# Varying a helical minibinder against a Mos1 transposase HTH domain-containing protein

A protein surface that mixes oily side chains with charged ones poses an awkward chemical problem. A binder has to cover the nonpolar patches while leaving each nearby charge either a partner or access to water. The site considered here is such a surface, on a Mos1 transposase HTH domain-containing protein from the spider Araneus ventricosus, and the binder is a 90-residue helical miniprotein.

Target sequence: MEQRVNIKFCFKLGKTATETQEMLVKVYGVDAVSKKCVFERFKRFRDGKEDVKDEPRSGRPPTSTTPDNIERVRRMLADDRRLSLRMVAEELKISLDSVSNIIHERL

Starting binder sequence: PSVPELIMRLFGALIAEPDFDAEERREARLAMRFAMIQVASAQRDGMADAEIAELVREYHREQRRLLMLSVRLRKAREALQGGSGSENHQ

All structures and binding effects described here come from computation, not from measurement.

In the starting model, the binder meets the target with its second and third helices. Each design below makes a change to the current lead, meaning the best binder so far, and is compared with it.

## Ser41→Trp

Carrying Ser41→Trp, the binder is predicted to bind far worse than the starting design. Ser41, on binder helix 2, makes a hydrogen bond to target Lys15. With tryptophan there, the binder has no reliable placement on the target, so its new contacts are unknown. The likely trouble is that the change removes a hydroxyl and forces a large ring into a space suited to a small side chain. Serine stays.

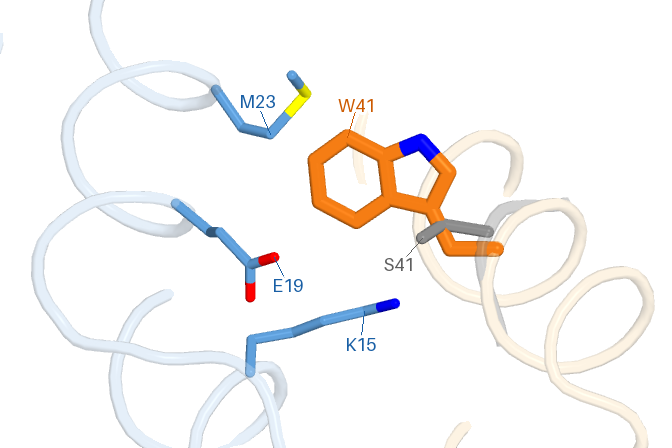
Ser41→Trp laid onto the earlier design's pose, with the old side chain in gray, the new one in orange, and target Lys15, Glu19 and Met23 in blue. Here and below, any dashes link polar atoms that lie close in one sampled model; only those that persist from model to model count as bonds in the text.

## Glu58→Gln

Engineered into the current lead, Glu58→Gln greatly loosens predicted binding. Glu58, on binder helix 3, lies against target Lys12 and forms a salt bridge with it, whereas the glutamine variant yields no trustworthy model of the complex. Glutamine has nearly the same shape but is neutral, which suggests that the negative charge is what matters beside this lysine. The lead keeps glutamate.

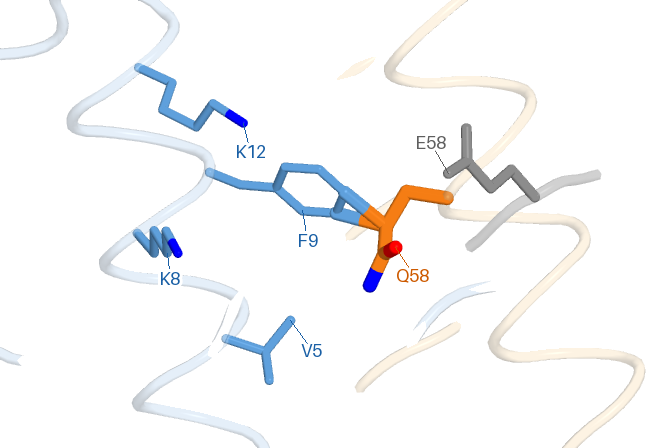
Glu58→Gln, shown with target Val5, Lys8, Phe9 and Lys12.

## Glu27→Asp

Following Glu27→Asp, the target is expected to be bound better than by the current lead. Glu27, on binder helix 2, holds its negative charge near that of target Glu2. Aspartate is one methylene shorter, and in the model it rests against target Met1 without that close approach. Relief of repulsion is a plausible explanation in this setting. The change is carried forward.

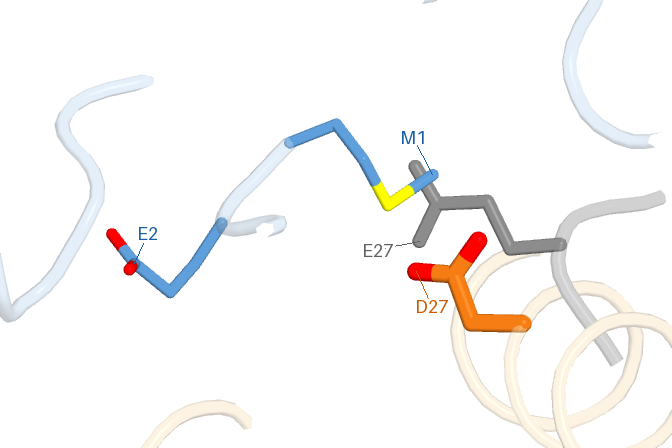
Glu27→Asp, shown with target Met1 and Glu2.

## Arg77→Lys

With Arg77→Lys, the binder is computed to bind worse than the current lead. Arg77, on binder helix 3, leans on target Arg81. Lysine keeps that contact, reaches target Leu77 and Leu83, and donates a hydrogen bond to the Leu83 backbone. These contacts do not explain the loss, a reminder that a busier interface need not be a better one. Arginine stays.

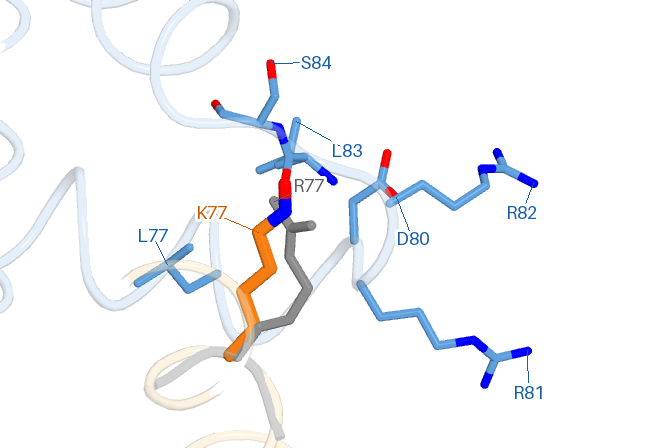
Arg77→Lys, shown with target Leu77, Asp80, Arg81, Arg82, Leu83 and Ser84.

## Gln63→Arg

Introduced into the current lead, Gln63→Arg roughly preserves predicted binding. Gln63, on binder helix 3, touches target Val5 and hydrogen-bonds to target Asn6. Arginine still touches Val5 but bonds to the backbone of target Glu2 instead, while binder Leu73 gains contact with target Ser84. One polar interaction seems to stand in for another, and the change is not kept.

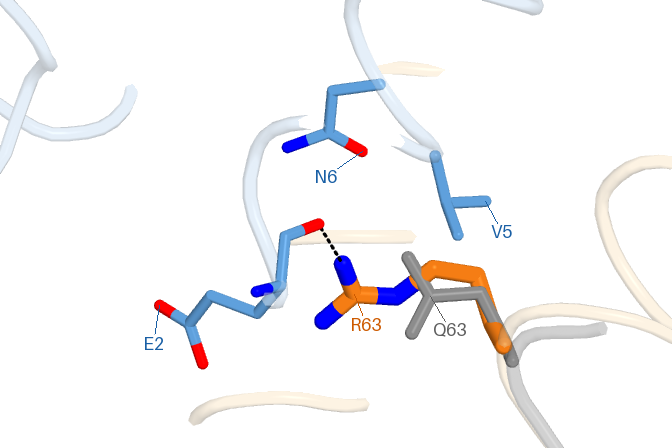
Gln63→Arg, shown with target Glu2, Val5 and Asn6.

## Glu23→Asp

After Glu23→Asp, the target is predicted to be bound about as well as by the current lead. Neither acid at this position on binder helix 2 makes a lasting contact with the target, so shortening the side chain probably has little to alter. Glu23 remains.

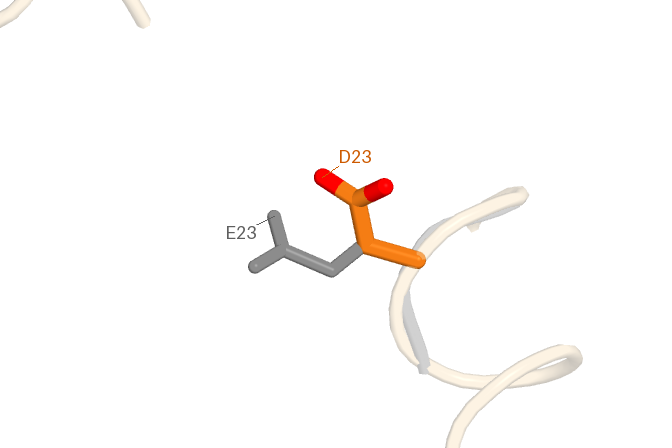
Glu23→Asp, with the old binder laid onto the new pose and no target residue near enough to draw.

## Arg65→Asn

Carrying Arg65→Asn, the binder is predicted to bind far worse than the current lead. Arg65, on binder helix 3, only grazes target Leu96, yet the asparagine variant cannot be placed on the target with any certainty. So faint a contact does not account for the result. Asparagine is a poorer helix former than arginine and may unsettle the helix, or the lost charge may matter, but both ideas are conjecture. Arginine is retained.

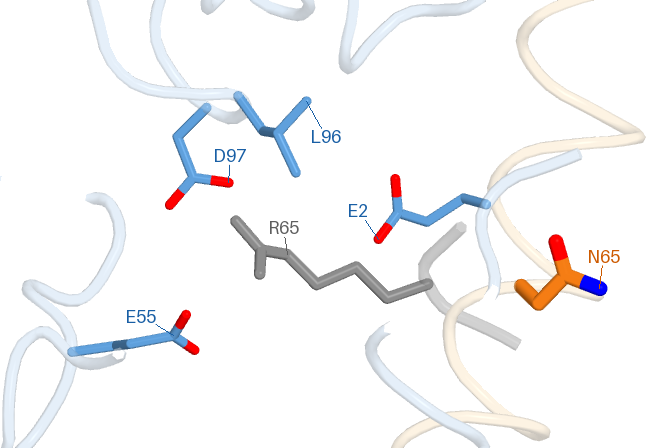
Arg65→Asn laid onto the earlier design's pose, with target Glu2, Glu55, Leu96 and Asp97.

## Gln38→Ala

Built into the current lead, Gln38→Ala tightens predicted binding. Gln38, on binder helix 2, sits against target Cys10 and Met23, whereas alanine meets target Phe9. Other parts of the helix also engage: binder Arg33 reaches target Val27, and binder Ser41 settles against target Lys15 and adds a backbone hydrogen bond to it.

A polar amide is costly to bury among nonpolar groups, while alanine is small, nonpolar and comfortable in a helix. A reasonable inference is that trimming the side chain lets the helix seat more closely. This design becomes the current lead, carrying Glu27→Asp + Gln38→Ala.

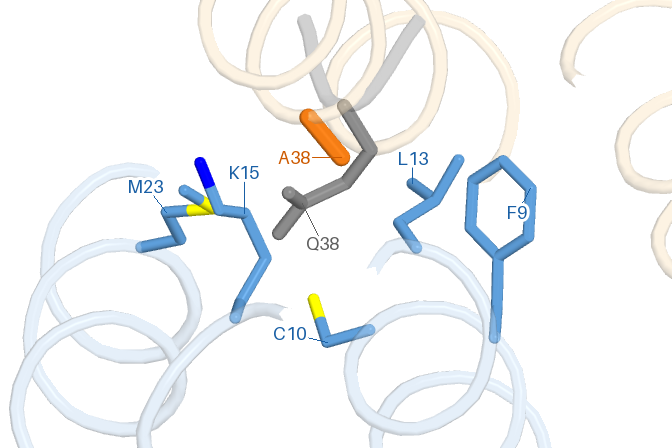
Gln38→Ala, shown with target Phe9, Cys10, Leu13, Lys15 and Met23.

## Arg77→Phe

Following Arg77→Phe, the target is expected to be held about as well as by the current lead. Binder Arg77 now contacts target Leu77 and Arg81. Phenylalanine keeps only the leucine contact, while binder Ile37 picks up target Lys26 and binder Leu80 picks up target Leu107. Since a neutral ring is tolerated here and lysine fares worse in the earlier lead, positive charge alone seems not to decide this position. The lead is unchanged.

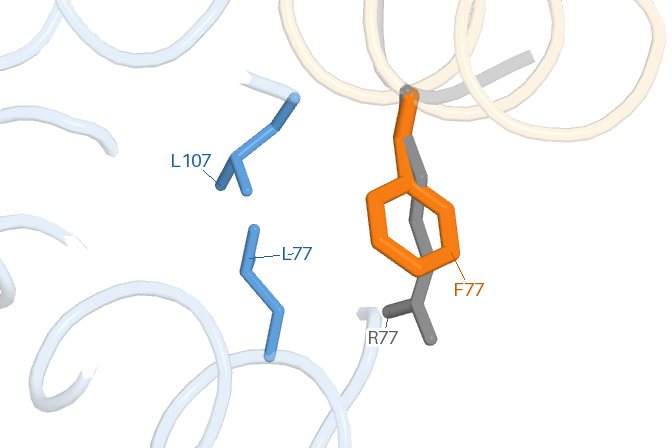
Arg77→Phe, with the old binder laid onto the new pose, beside target Leu77 and Leu107.

## Asp27→Glu

With Asp27→Glu, which restores the starting residue, the binder is predicted to bind much like the current lead. In this lead, binder Asp27 has no persistent target contact. The restored glutamate just brushes target Tyr28, and its earlier closeness to target Glu2 does not reappear.

The advantage of aspartate therefore depends on context, showing up with Gln38 in the binder but not with Ala38. Perhaps the reseated helix already avoids the repulsion. Asp27 stays in the lead.

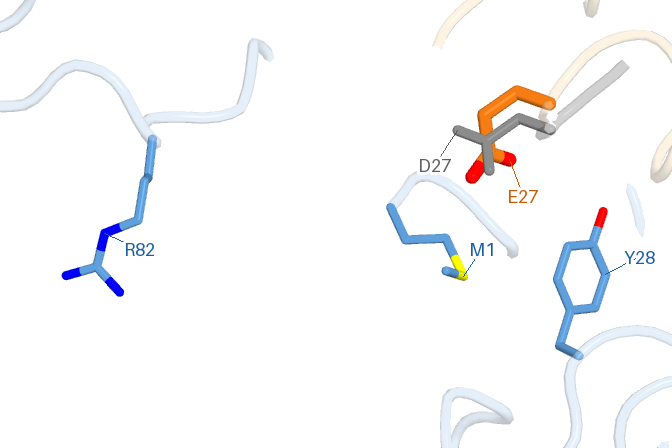
Asp27→Glu, shown with target Met1, Tyr28 and Arg82.

## Glu23→Tyr

Engineered into the current lead, Glu23→Tyr leaves computed binding about the same. Binder Glu23 has no stable partner on the target, while tyrosine reaches target Arg82. Aromatic rings often lie favorably against arginine, but this peripheral contact apparently adds little. The change is set aside.

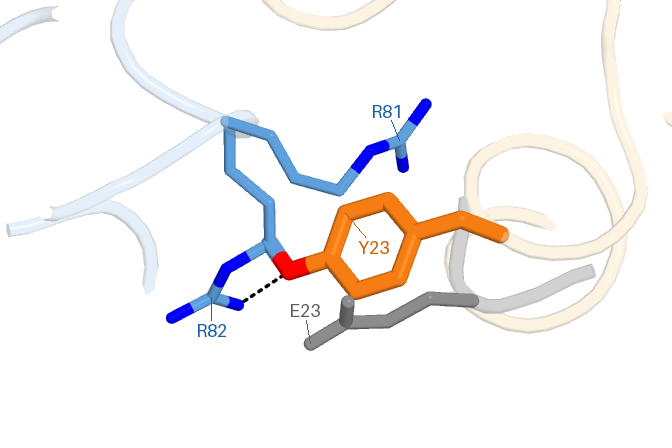
Glu23→Tyr, shown with target Arg81 and Arg82.

## Arg72→Ile

After Arg72→Ile, the target is predicted to be bound about as well as by the current lead. Arg72, on binder helix 3, lies against target His104 and hydrogen-bonds to it. Isoleucine makes a nonpolar contact with target Ile103 instead, and binder Ile37 gains target Lys26. The gains may simply offset the lost bond. The lead keeps arginine.

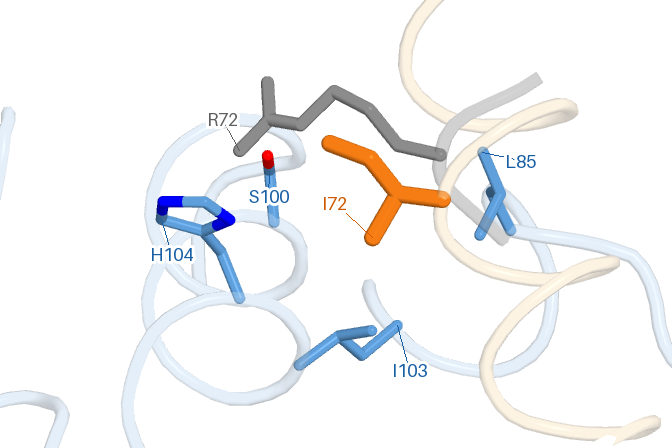
Arg72→Ile, shown with target Leu85, Ser100, Ile103 and His104.

## Leu55→Pro

Carrying Leu55→Pro, the binder is computed to bind like the current lead. Both residues, on binder helix 3, contact target Phe9, Lys12 and Leu13. Binder Ala35, Ile37 and Leu69 gain contacts with target Phe9, Lys26 and Ile103 respectively, while binder Ser41 no longer nestles against target Lys15. Proline lacks a backbone amide hydrogen and usually strains a helix, so this modelled tolerance deserves caution. Leucine stays.

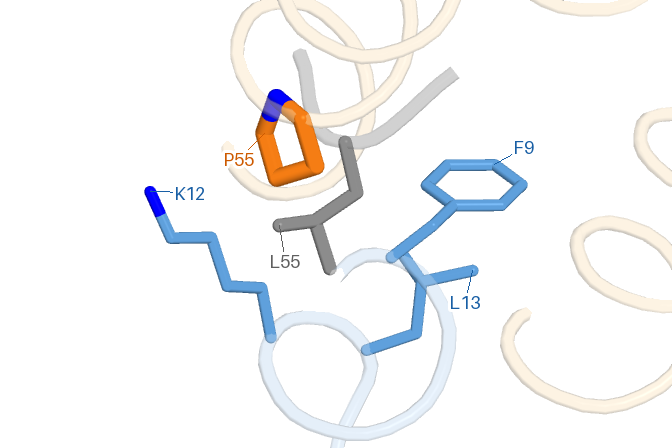
Leu55→Pro, shown with target Phe9, Lys12 and Leu13.

## Ala76→Ile

Placed in the current lead, Ala76→Ile roughly preserves predicted binding. Ala76, on binder helix 3, only skims target Leu77. With isoleucine the binder shifts on the target, and the larger side chain meets target Leu92. Binder Arg72 loses its hydrogen bond to target His104, and binder Arg77 loses contact with target Arg81. The new nonpolar contact appears to come at the expense of others, and the change is not adopted.

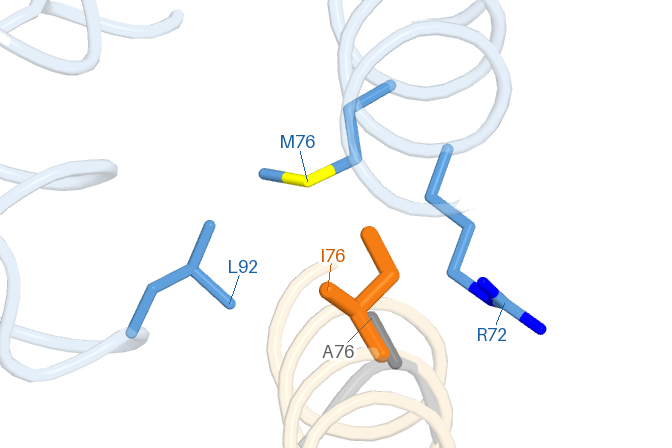
Ala76→Ile, with the old binder laid onto the new pose, beside target Arg72, Met76 and Leu92.

## Val56→Ile

Following Val56→Ile, the target is expected to be bound about as well as by the current lead. Val56, on binder helix 3, rests on target Phe9, which isoleucine touches only lightly despite being larger. Binder Ile52 loses target Leu13, while binder Gln81 gains a hydrogen bond to target Arg81. The extra bulk seems to offer no better fit, so valine remains.

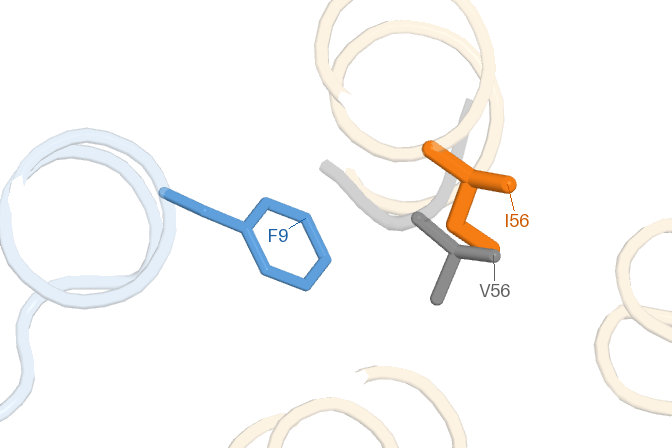
Val56→Ile, shown with target Phe9.

## Leu80→Ala

With Leu80→Ala, the binder is predicted to bind much as the current lead does. Leu80, toward the end of binder helix 3, contacts target Arg74, whereas alanine contacts target Leu107. Binder Arg72 loses its hydrogen bond to target His104, and binder Arg77 sits near the like charge of target Arg81. That these rearrangements cost so little suggests an adaptable part of the interface. Leucine is kept.

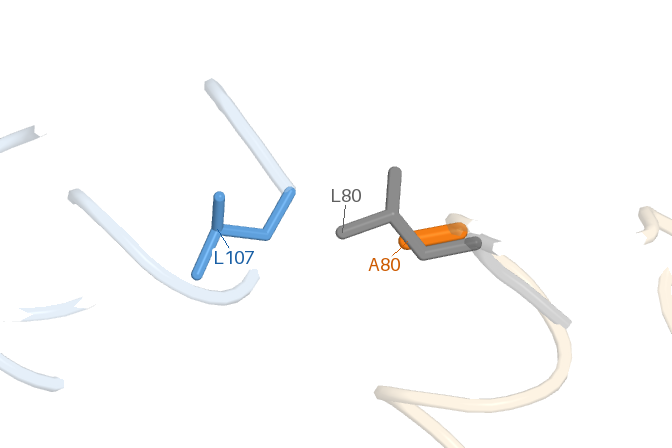
Leu80→Ala, with the old binder laid onto the new pose, beside target Leu107.

## Arg74→Gly

Introduced into the current lead, Arg74→Gly leaves predicted binding essentially as it is. Neither residue at this position on binder helix 3 keeps a consistent contact with the target, which fits the outcome. Glycine generally makes helices less stable, though no binding penalty is computed here. The change is not carried forward.

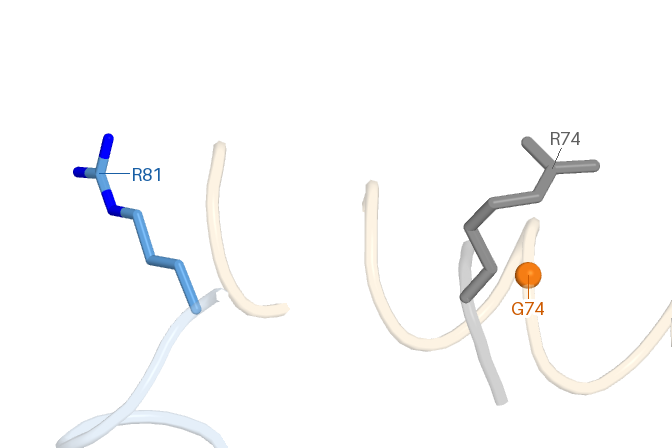
Arg74→Gly, shown with target Arg81.

## The best design and what this target wants

The best design overall carries Glu27→Asp + Gln38→Ala and is predicted to bind far better than the start, with an interface that is modelled with confidence.

Final binder sequence: PSVPELIMRLFGALIAEPDFDAEERRDARLAMRFAMIAVASAQRDGMADAEIAELVREYHREQRRLLMLSVRLRKAREALQGGSGSENHQ

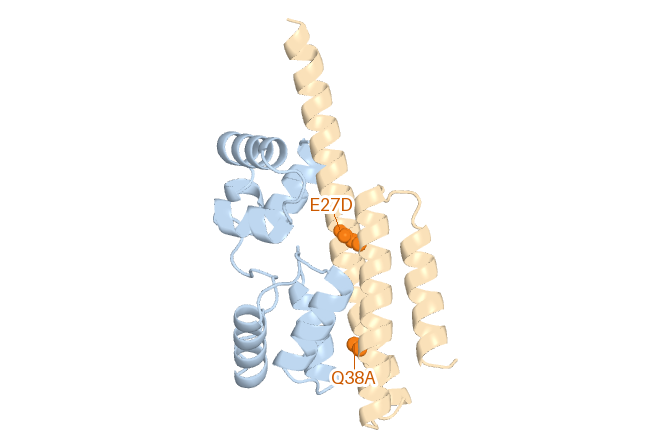
The whole final complex, with the target in pale blue, the binder in pale orange, and the side chains from Glu27→Asp + Gln38→Ala as orange spheres.

The predictions favor a close, nonpolar fit around target Phe9, Cys10, Leu13, Met23 and Val27. Binder helix 2 supplies Leu30, Phe34, Ile37, Ala38 and Ala42, the loop supplies Met47, and helix 3 supplies Ile52, Leu55, Val56 and Tyr59. Most of these are never varied, so their roles rest on the modelled structure. Small side chains are favored where helix 2 meets the target: alanine over glutamine at binder position 38, and serine, which bonds to target Lys15, over tryptophan at 41.

Around that core, the models favor acids facing the target's lysines. Binder Glu58 pairs with target Lys8 and Lys12, Glu62 with Lys8, and Asp45 with Lys15, although only Glu58 is tested directly. Binder Tyr59 and Gln63 add hydrogen bonds to target Asn6. At binder position 27, either acid serves once Ala38 is present.

Farther along helix 3, binder Leu69 and Leu73 cover target Leu85. Nearby binder positions 72, 74, 76, 77 and 80 each accept a quite different side chain without predicted gain. The changes to avoid, on these predictions, are a bulky ring at binder position 41, loss of the charge at 58, lysine at 77, and asparagine at 65, where arginine is favored despite scarcely meeting the target.